# An antibody Fv against a putative Se/S carrier protein

The starting design is an antibody Fv modelled across two helical stretches of its target, a putative Se/S carrier protein-like domain-containing protein from Syntrophomonadaceae. All structures and outcomes here are predictions, untested by experiment.

Target sequence: MSNLIKAEKYALFTFNTTSHALKAEKVLKALGAEFLIVPTLREISSSCGLSVKLSWENIEKYYNDLLENKVPVEGVFRVEKEGKKNNITKIEMA

Starting design: VH: QVQLLESGAVLARPGTSVKISCKASGFKFTFYYMHWVKQRPGQGLEWIGGNDIEKDKKMYDPKFQGRVTITADTSTSTVFMELSSLRSEDTAVYYCARGYPTYFNYWGQGTLVTVSS VL: DIQMTQSPSSLSASVGDRVTITCKASQDIDDFLSWYQQKPEKAPKSLIYYTDLLQDGVPSRFSGSGSGTDYTLTISSLQPEDFATYYCLQGYSTPFTFGGGTKVEIK

Structure prediction before any mutation:
């Protein structure tokens, strides 16, 4: 977990449904991943209000883990805090 | 098509060392932990240690600490286990396994090490 | 070190039987329990992780349950190819430790 709670640079995975988000949580916990479940940022258009928060360096690895476990991810975003606002970039996964 | 191919069987004398290899293919090597598991003839499974490949962090069962060295070469996607000061109870099949900090999901075919006096 | 007590050490059953194998941990392992199948002279095969999550390609007749210190592998209708030795593993705390194994023999 270390500093993920306070991170100024992080990533979000979004999901189409609450069921997908909850399955992602179970799978990532089962694998010993470092993540948080957080409310989806207001700036992000998403079908589900829950997101997985993770470190930037884990984007590719955890996305792969969810794919292998048949958990569909709606979108992947990098977030960087700029004072009280967020700078958000959508990542296209290969 | 995940594959873990271990090196061939070894016949060794007591007091010597052995180094066995496990070549990985079909997945991104740095995404996983690589573990080593011992099985003596007719016996159960025993975890030896593991390696977080990305961070090059090693972990060992204390029973093997000091006699075992786990290394990895990311350029060849190969993990190694070296066991020193061999004795007769080290006769076993040694498996490499791909996994996570919490479990293993793919296994090599095993390497038989025979220590004869 | 966390000790894993697996029972029974062996059992005989008929094709179609419901088979139950248990593992008891010496302390709470927070569902970090996995199950493996090993046939003679073969490498282990991963069946279940995190108590009840099936590995891809594992038949649905295999299931896992439990919590805390007590965990169970169930085979709902034993098939001829299920003749093997089964091991549990705790992945909660290093050193990771296996149960002693359960040999399943067909009557």
């Amino acid at each position: 977990m270390s500093n993920l709670i306070k991170a100024e640079k992080y990533a979000l995975f979004t999901f189409n449904t609450t069921s997908h988000a909850l399955k992602a949580e179970k799978v990532l916990k089962a694998l010993g991943a470092e993540f948080l479940i957080v409310p989806t940022l207001r700036e992000i258009s998403s079908s589900c209000g829950l997101s997985v928060k993770l470190s930037w360096e884990n984007i590719e690895k955890y996305y792969n883990d969810l794919l292998e476990n048949k958990v569909p991810v709606e979108g992947v975003f990098r977030v960087e805090k700029e004072g009280k606002k967020n700078n958000i970039t959508k990542i296209e996964m290969a | 098509q995940v594959q873990l191919l271990e090196s061939g069987a070894v016949l060794a004398r007591p007091g010597t060392s052995v180094k066995i290899s496990c070549k990985a293919s079909g997945f991104k090597f740095t995404f996983y932990y690589m573990h080593w598991v011992k099985q003596r003839p007719g016996q159960g499974l025993e975890w030896i240690g593991g390696n977080d490949i990305e961070k090059d962090k090693k972990m060992y069962d204390p029973k093997f600490q000091g006699r075992v060295t786990i290394t990895a070469d990311t350029s060849t996607s190969t993990v190694f286990m070296e066991l020193s000061s061999l004795r007769s109870e080290d006769t076993a099949v040694y498996y490499c396994a791909r996994g996570y900090p919490t479990y293993f999901n793919y296994w090599g075919q095993g390497t038989l090490v025979t220590v004869s006096s | 070190d966390i000790q894993m007590t697996q029972s029974p050490s062996s059992l005989s059953a008929s094709v179609g039987d419901r088979v139950t194998i248990t593992c008891k941990a010496s302390q709470d392992i927070d569902d970090f329990l996995s199950w493996y199948q090993q046939k003679p002279e073969k490498a282990p095969k991963s069946l279940i992780y995190y108590t009840d999550l099936l590995q891809d390609g594992v038949p649905s007749r295999f299931s896992g349950s439990g919590s805390g210190t007590d965990y169970t592998l169930t085979i709902s209708s034993l098939q001829p190819e299920d003749f093997a030795t089964y091991y549990c593993l705790q992945g909660y705390s290093t050193p990771f430790t296996f149960g002693g194994g359960t040999k399943v023999e067909i009557k």

Binder residues carry H: or L: for the heavy or light chain, numbered sequentially along each; unprefixed residues belong to the target. The light chain and CDR-H3 cover K26, K29, A30 and L31, while the heavy chain also meets a charged, polar face running from E60 to E68. Each mutant is compared with the template, the best design so far.

## Across the two helical stretches

What happens with H:F31D in CDR-H1 and L:Y50W in CDR-L2? Computed binding drops sharply, and no reliable pose emerges. H:F31 lies against E60, K61 and N64 in the template, and L:Y50 against K26, K29 and A30. Aspartate may be repelled by E60, or tryptophan may be too bulky.

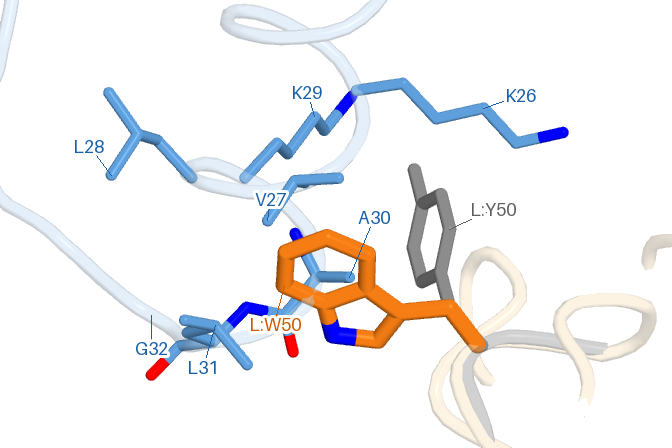
L:Y50W overlaid on the template's pose near target K26 to G32, with the old side chain gray, the new one orange and target residues blue. Throughout, dashed lines are the polar contacts of just the one model drawn; the description keeps to bonds found in a majority of the models.

How does CDR-H3 take H:R98Y with H:P101W? Computed binding goes far down, leaving the pose uncertain. Tyrosine cannot reproduce the salt bridge from H:R98 to E68, and tryptophan may not fit where proline only grazes L31.

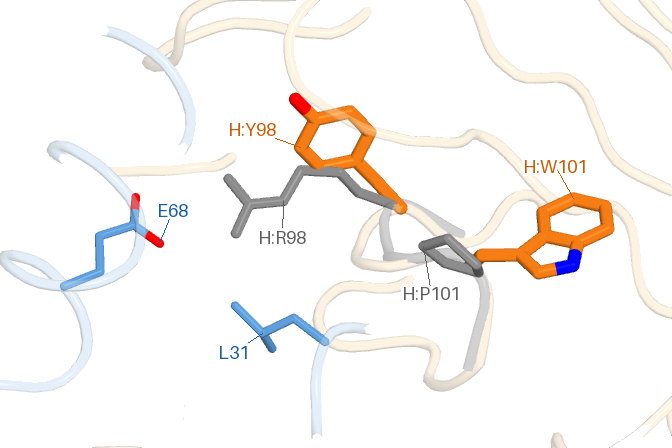
H:R98Y and H:P101W overlaid on the template's pose beside target L31 and E68.

What about H:K28R and L:F32I, one in each chain's first CDR? Computed binding goes down. Arginine keeps the salt bridge to E60, but isoleucine loses the ring's packing on K29 and A30, and L:Y50 also slips off K29. The missing ring seems the likelier cause.

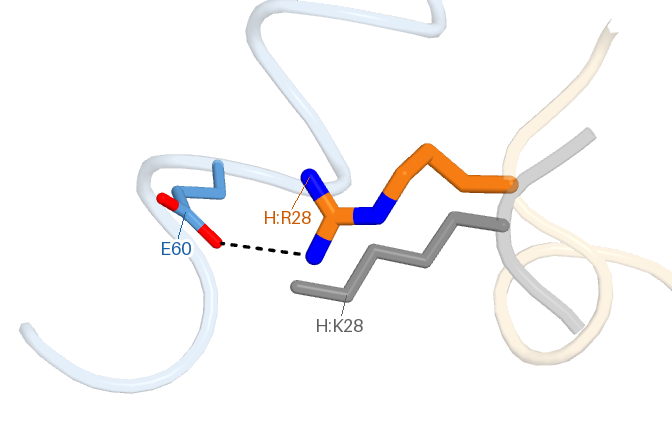
H:K28R beside target E60.

Where do H:P101L in CDR-H3 and L:L53F in CDR-L2 lead? To much lower computed binding, without a dependable pose. Both enlarge a hydrophobic side chain, one at the edge of L31 and the other resting on K26, so crowding is possible.

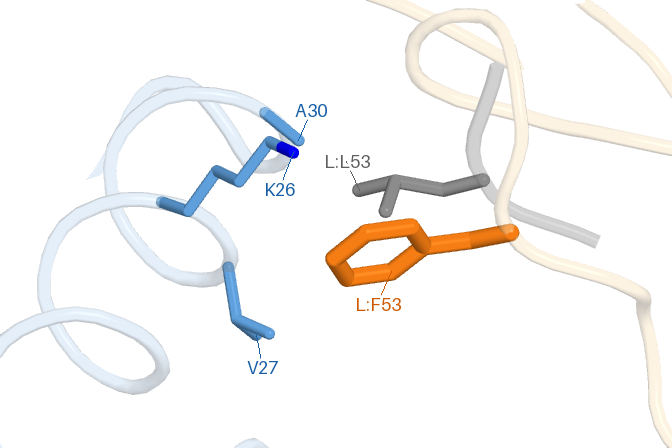
L:L53F with target K26, V27 and A30.

And if H:R98H is paired with L:F32Y? Computed binding falls steeply, and the Fv cannot be placed with confidence. Histidine, shorter and mostly neutral, is a poor replacement for the arginine bridging to E68. Tyrosine retains the ring that covers K29 and A30, though the two effects cannot be separated here.

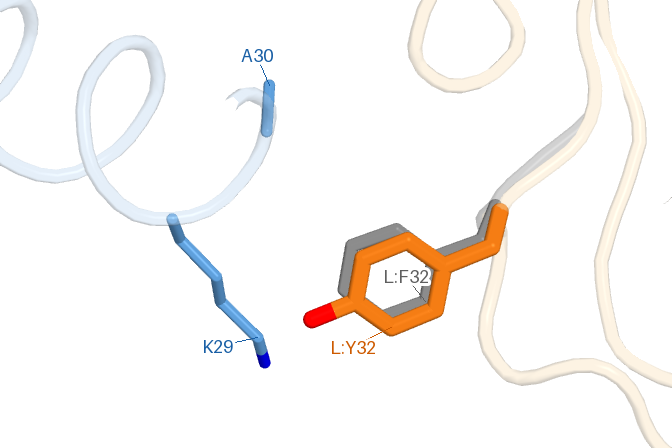
L:F32Y overlaid on the template's pose near target K29 and A30.

## CDR-H2 and the charged rim

What follows from H:E54Q in CDR-H2 and H:P101K in CDR-H3? Computed binding goes up, and this mutant becomes the template. H:Q54 trades the salt bridge with K61 for a hydrogen bond to the E57 backbone, while H:K101 only brushes L31 and G32. H:K55 gains a salt bridge to E34, and the H:F31 backbone bonds to K61. H:Y100 moves its hydrogen bond from D65 to E68, which loses its bridge to H:R98. Both substitutions make the binder more positive, which may suit this acid-rich face.

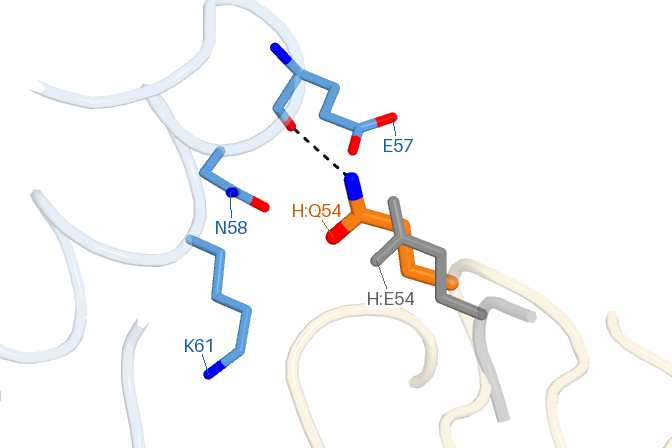
H:E54Q near target E57, N58 and K61.

How does the light chain respond to L:D30N and L:D52K? Computed binding goes down a long way. The template's aspartates pair with K29 and K26 respectively, and neither replacement holds a steady contact. L:F32 loses its packing on K29, L:Y50 its packing on K26, and H:F31 its backbone bond to K61. These lysines appear to want acidic partners.

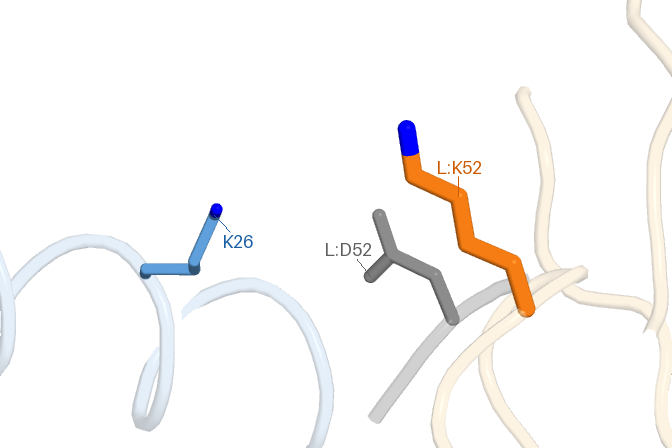
L:D52K near target K26.

What comes of H:F31E, H:Q54R and H:T102L, one in each heavy-chain CDR? A large fall in computed binding, with no trustworthy pose. Glutamate replaces a ring with negative charge beside E60, arginine displaces the glutamine bonded to E57, and leucine cannot supply threonine's side-chain hydrogen bond to the A30 backbone. Any of these could contribute.

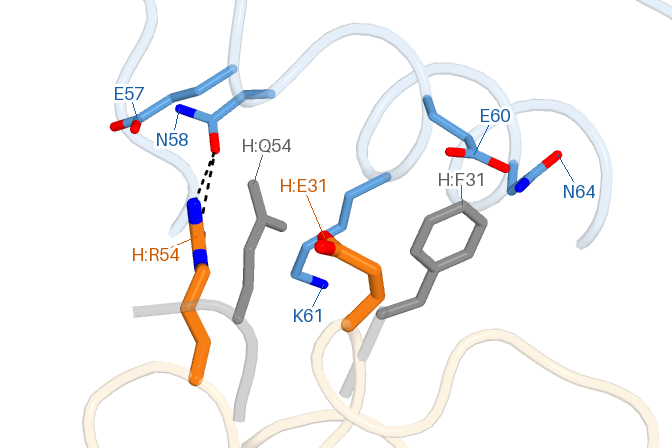
H:F31E and H:Q54R with target E57, N58, E60, K61 and N64.

## The rings around A30, L31 and N64

How do H:F31Y and H:T102W fare? Computed binding declines. Both keep their old contacts, with tyrosine adding a hydrogen bond to E60 and tryptophan adding packing on A30. H:Y32 also packs against E68, and H:R98 regains its bridge there. However, H:Q54 loses E57, H:K55 loses E34 and H:Y103 leaves L31, so local gains may cost the wider fit.

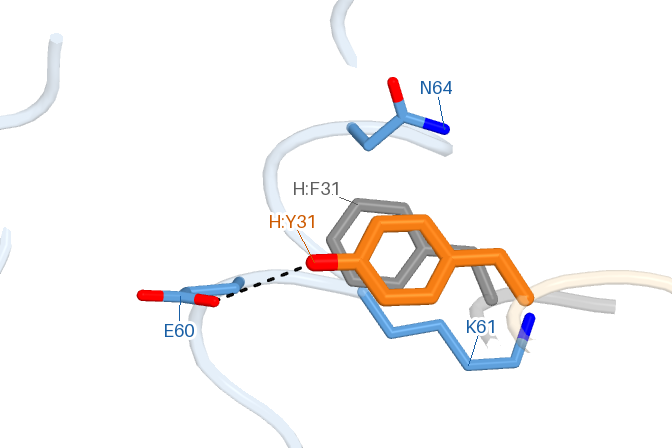
H:F31Y against target E60, K61 and N64.

What is the effect of H:Y103H in CDR-H3 alongside L:F32Y? Computed binding rises, and both substitutions enter the template. Histidine still packs on L31. L:Y32 stays on A30 and exchanges packing on K29 for a hydrogen bond to its backbone, plausibly a useful anchor. This casts suspicion on H:R98H in the earlier pairing with L:F32Y, although the template has since changed.

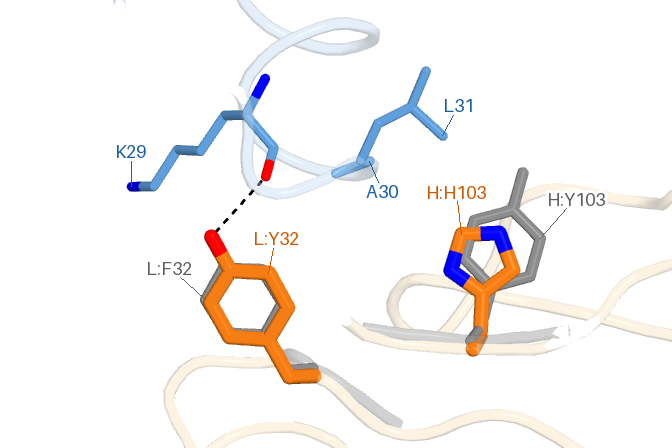
L:F32Y and H:Y103H around target K29, A30 and L31.

What do H:F31H and H:Y100F do together? They lower computed binding. The smaller histidine still covers E60 and K61 but no longer N64. H:F100 remains on L31 but lacks the hydroxyl that bonded to E68. Either loss could matter.

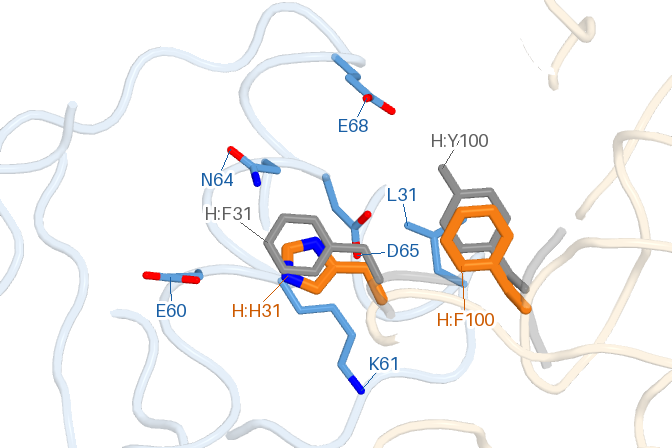
H:F31H and H:Y100F with target L31, E60, K61, N64, D65 and E68.

What if L:D31N in CDR-L1 joins H:F31H and H:Y100F? Computed binding again goes down relative to the template. The two heavy-chain positions lose the same contacts, and neither L:D31 nor its replacement touches the target steadily. H:K28 regains a salt bridge to E60, while H:Y32 loses its hydrogen bond to E68.

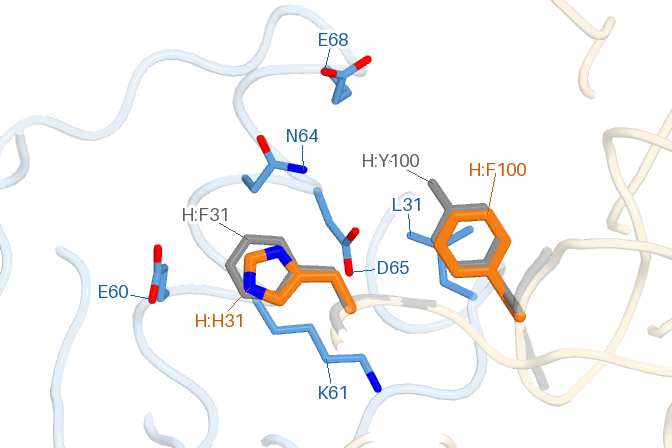
H:F31H and H:Y100F in the triple mutant, near target L31, E60, K61, N64, D65 and E68.

## The heavy-chain loops and light-chain framework

What results from H:K55Y in CDR-H2 with H:K101F? Computed binding plunges, and no convincing pose remains. Tyrosine cannot form the salt bridge to E34, and two positive charges disappear. Every large hydrophobic residue tried at H:101 accompanies a steep fall, but always with another substitution.

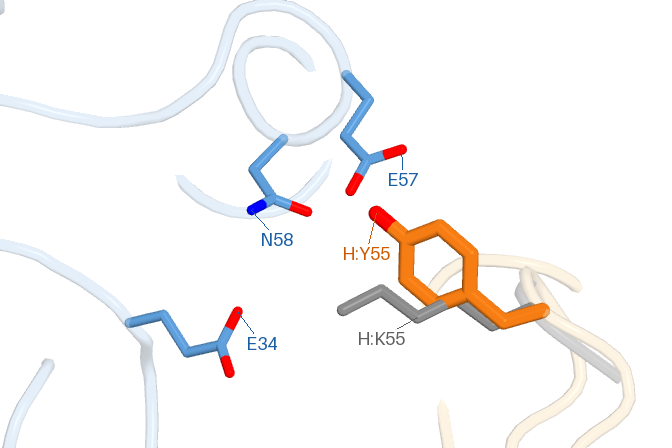
H:K55Y overlaid on the template's pose near target E34, E57 and N58.

How does CDR-H1 behave with H:F31S and H:Y32H? Computed binding is far lower. Serine touches only K61, and histidine loses both of tyrosine's hydrogen bonds, to N64 and E68. H:K28 recovers its bridge to E60, but that seems little compensation for side chains too short to span this face.

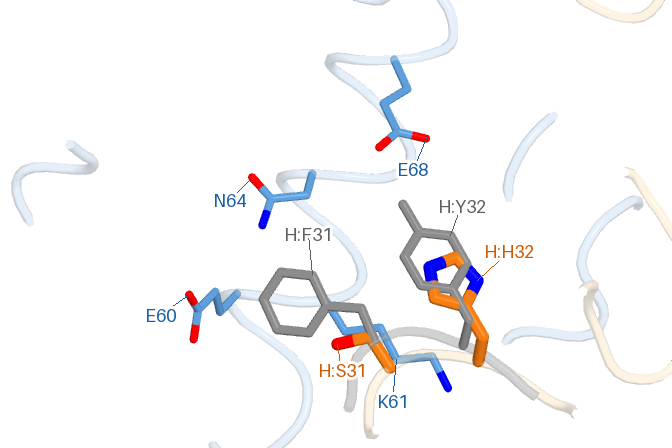
H:F31S and H:Y32H facing target E60, K61, N64 and E68.

What about H:Q54R and H:Y100F with the framework substitution L:Y49F? Computed binding goes up, and all three are kept. Arginine hydrogen-bonds to N58 instead of the E57 backbone, and its charge may suit the nearby acids. The two phenylalanines stay on L31 and A30 respectively, giving up hydrogen bonds to E68 and N69. No single substitution can be credited, but H:Y100F is tolerated here, which points toward H:F31H in the earlier declines.

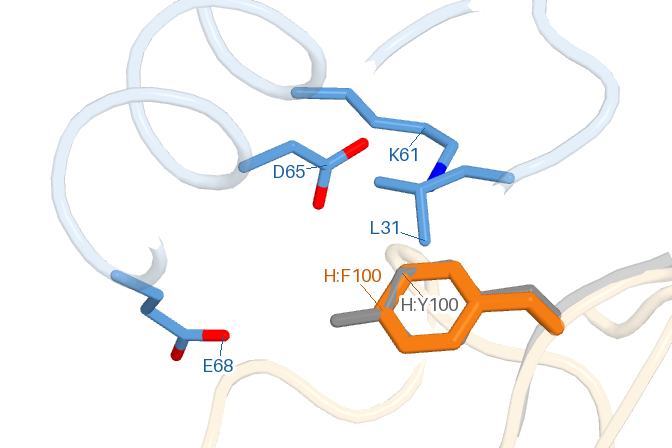
H:Y100F with target L31, K61, D65 and E68.

## What this target wants

That last mutant is the best overall, with a confidently modelled interface and computed binding far above the start. It carries H:E54R, H:Y100F, H:P101K, H:Y103H, L:F32Y and L:Y49F.

Final design: VH: QVQLLESGAVLARPGTSVKISCKASGFKFTFYYMHWVKQRPGQGLEWIGGNDIRKDKKMYDPKFQGRVTITADTSTSTVFMELSSLRSEDTAVYYCARGFKTHFNYWGQGTLVTVSS VL: DIQMTQSPSSLSASVGDRVTITCKASQDIDDYLSWYQQKPEKAPKSLIFYTDLLQDGVPSRFSGSGSGTDYTLTISSLQPEDFATYYCLQGYSTPFTFGGGTKVEIK

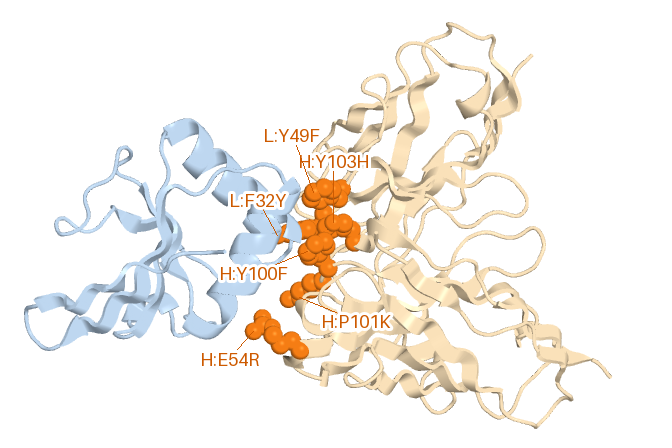
The final complex, with the target pale blue, the binder pale orange and side chains that differ from the start as orange spheres.

The predictions favor rings over the small hydrophobic patch: H:F100 and H:H103 on L31, and L:Y32, L:F49 and L:Y50 on A30. Hydroxyls at H:T102 and L:Y32 can bond to the backbone there. On the other helical stretch, they favor phenylalanine at H:31 across E60, K61 and N64, with tyrosine at H:32 reaching N64 and E68.

The favored charges follow the target's own: acidic L:D30 and L:D52 toward K29 and K26, and basic H:K28, H:R54 and H:K55 toward E60, the N58 region and E34. Since every mutant combines substitutions, these preferences are inferences. The predictions argue against small or acidic residues at H:31, large hydrophobic ones at H:101 or H:102, removing the ring at L:32, and placing positive charge opposite K26.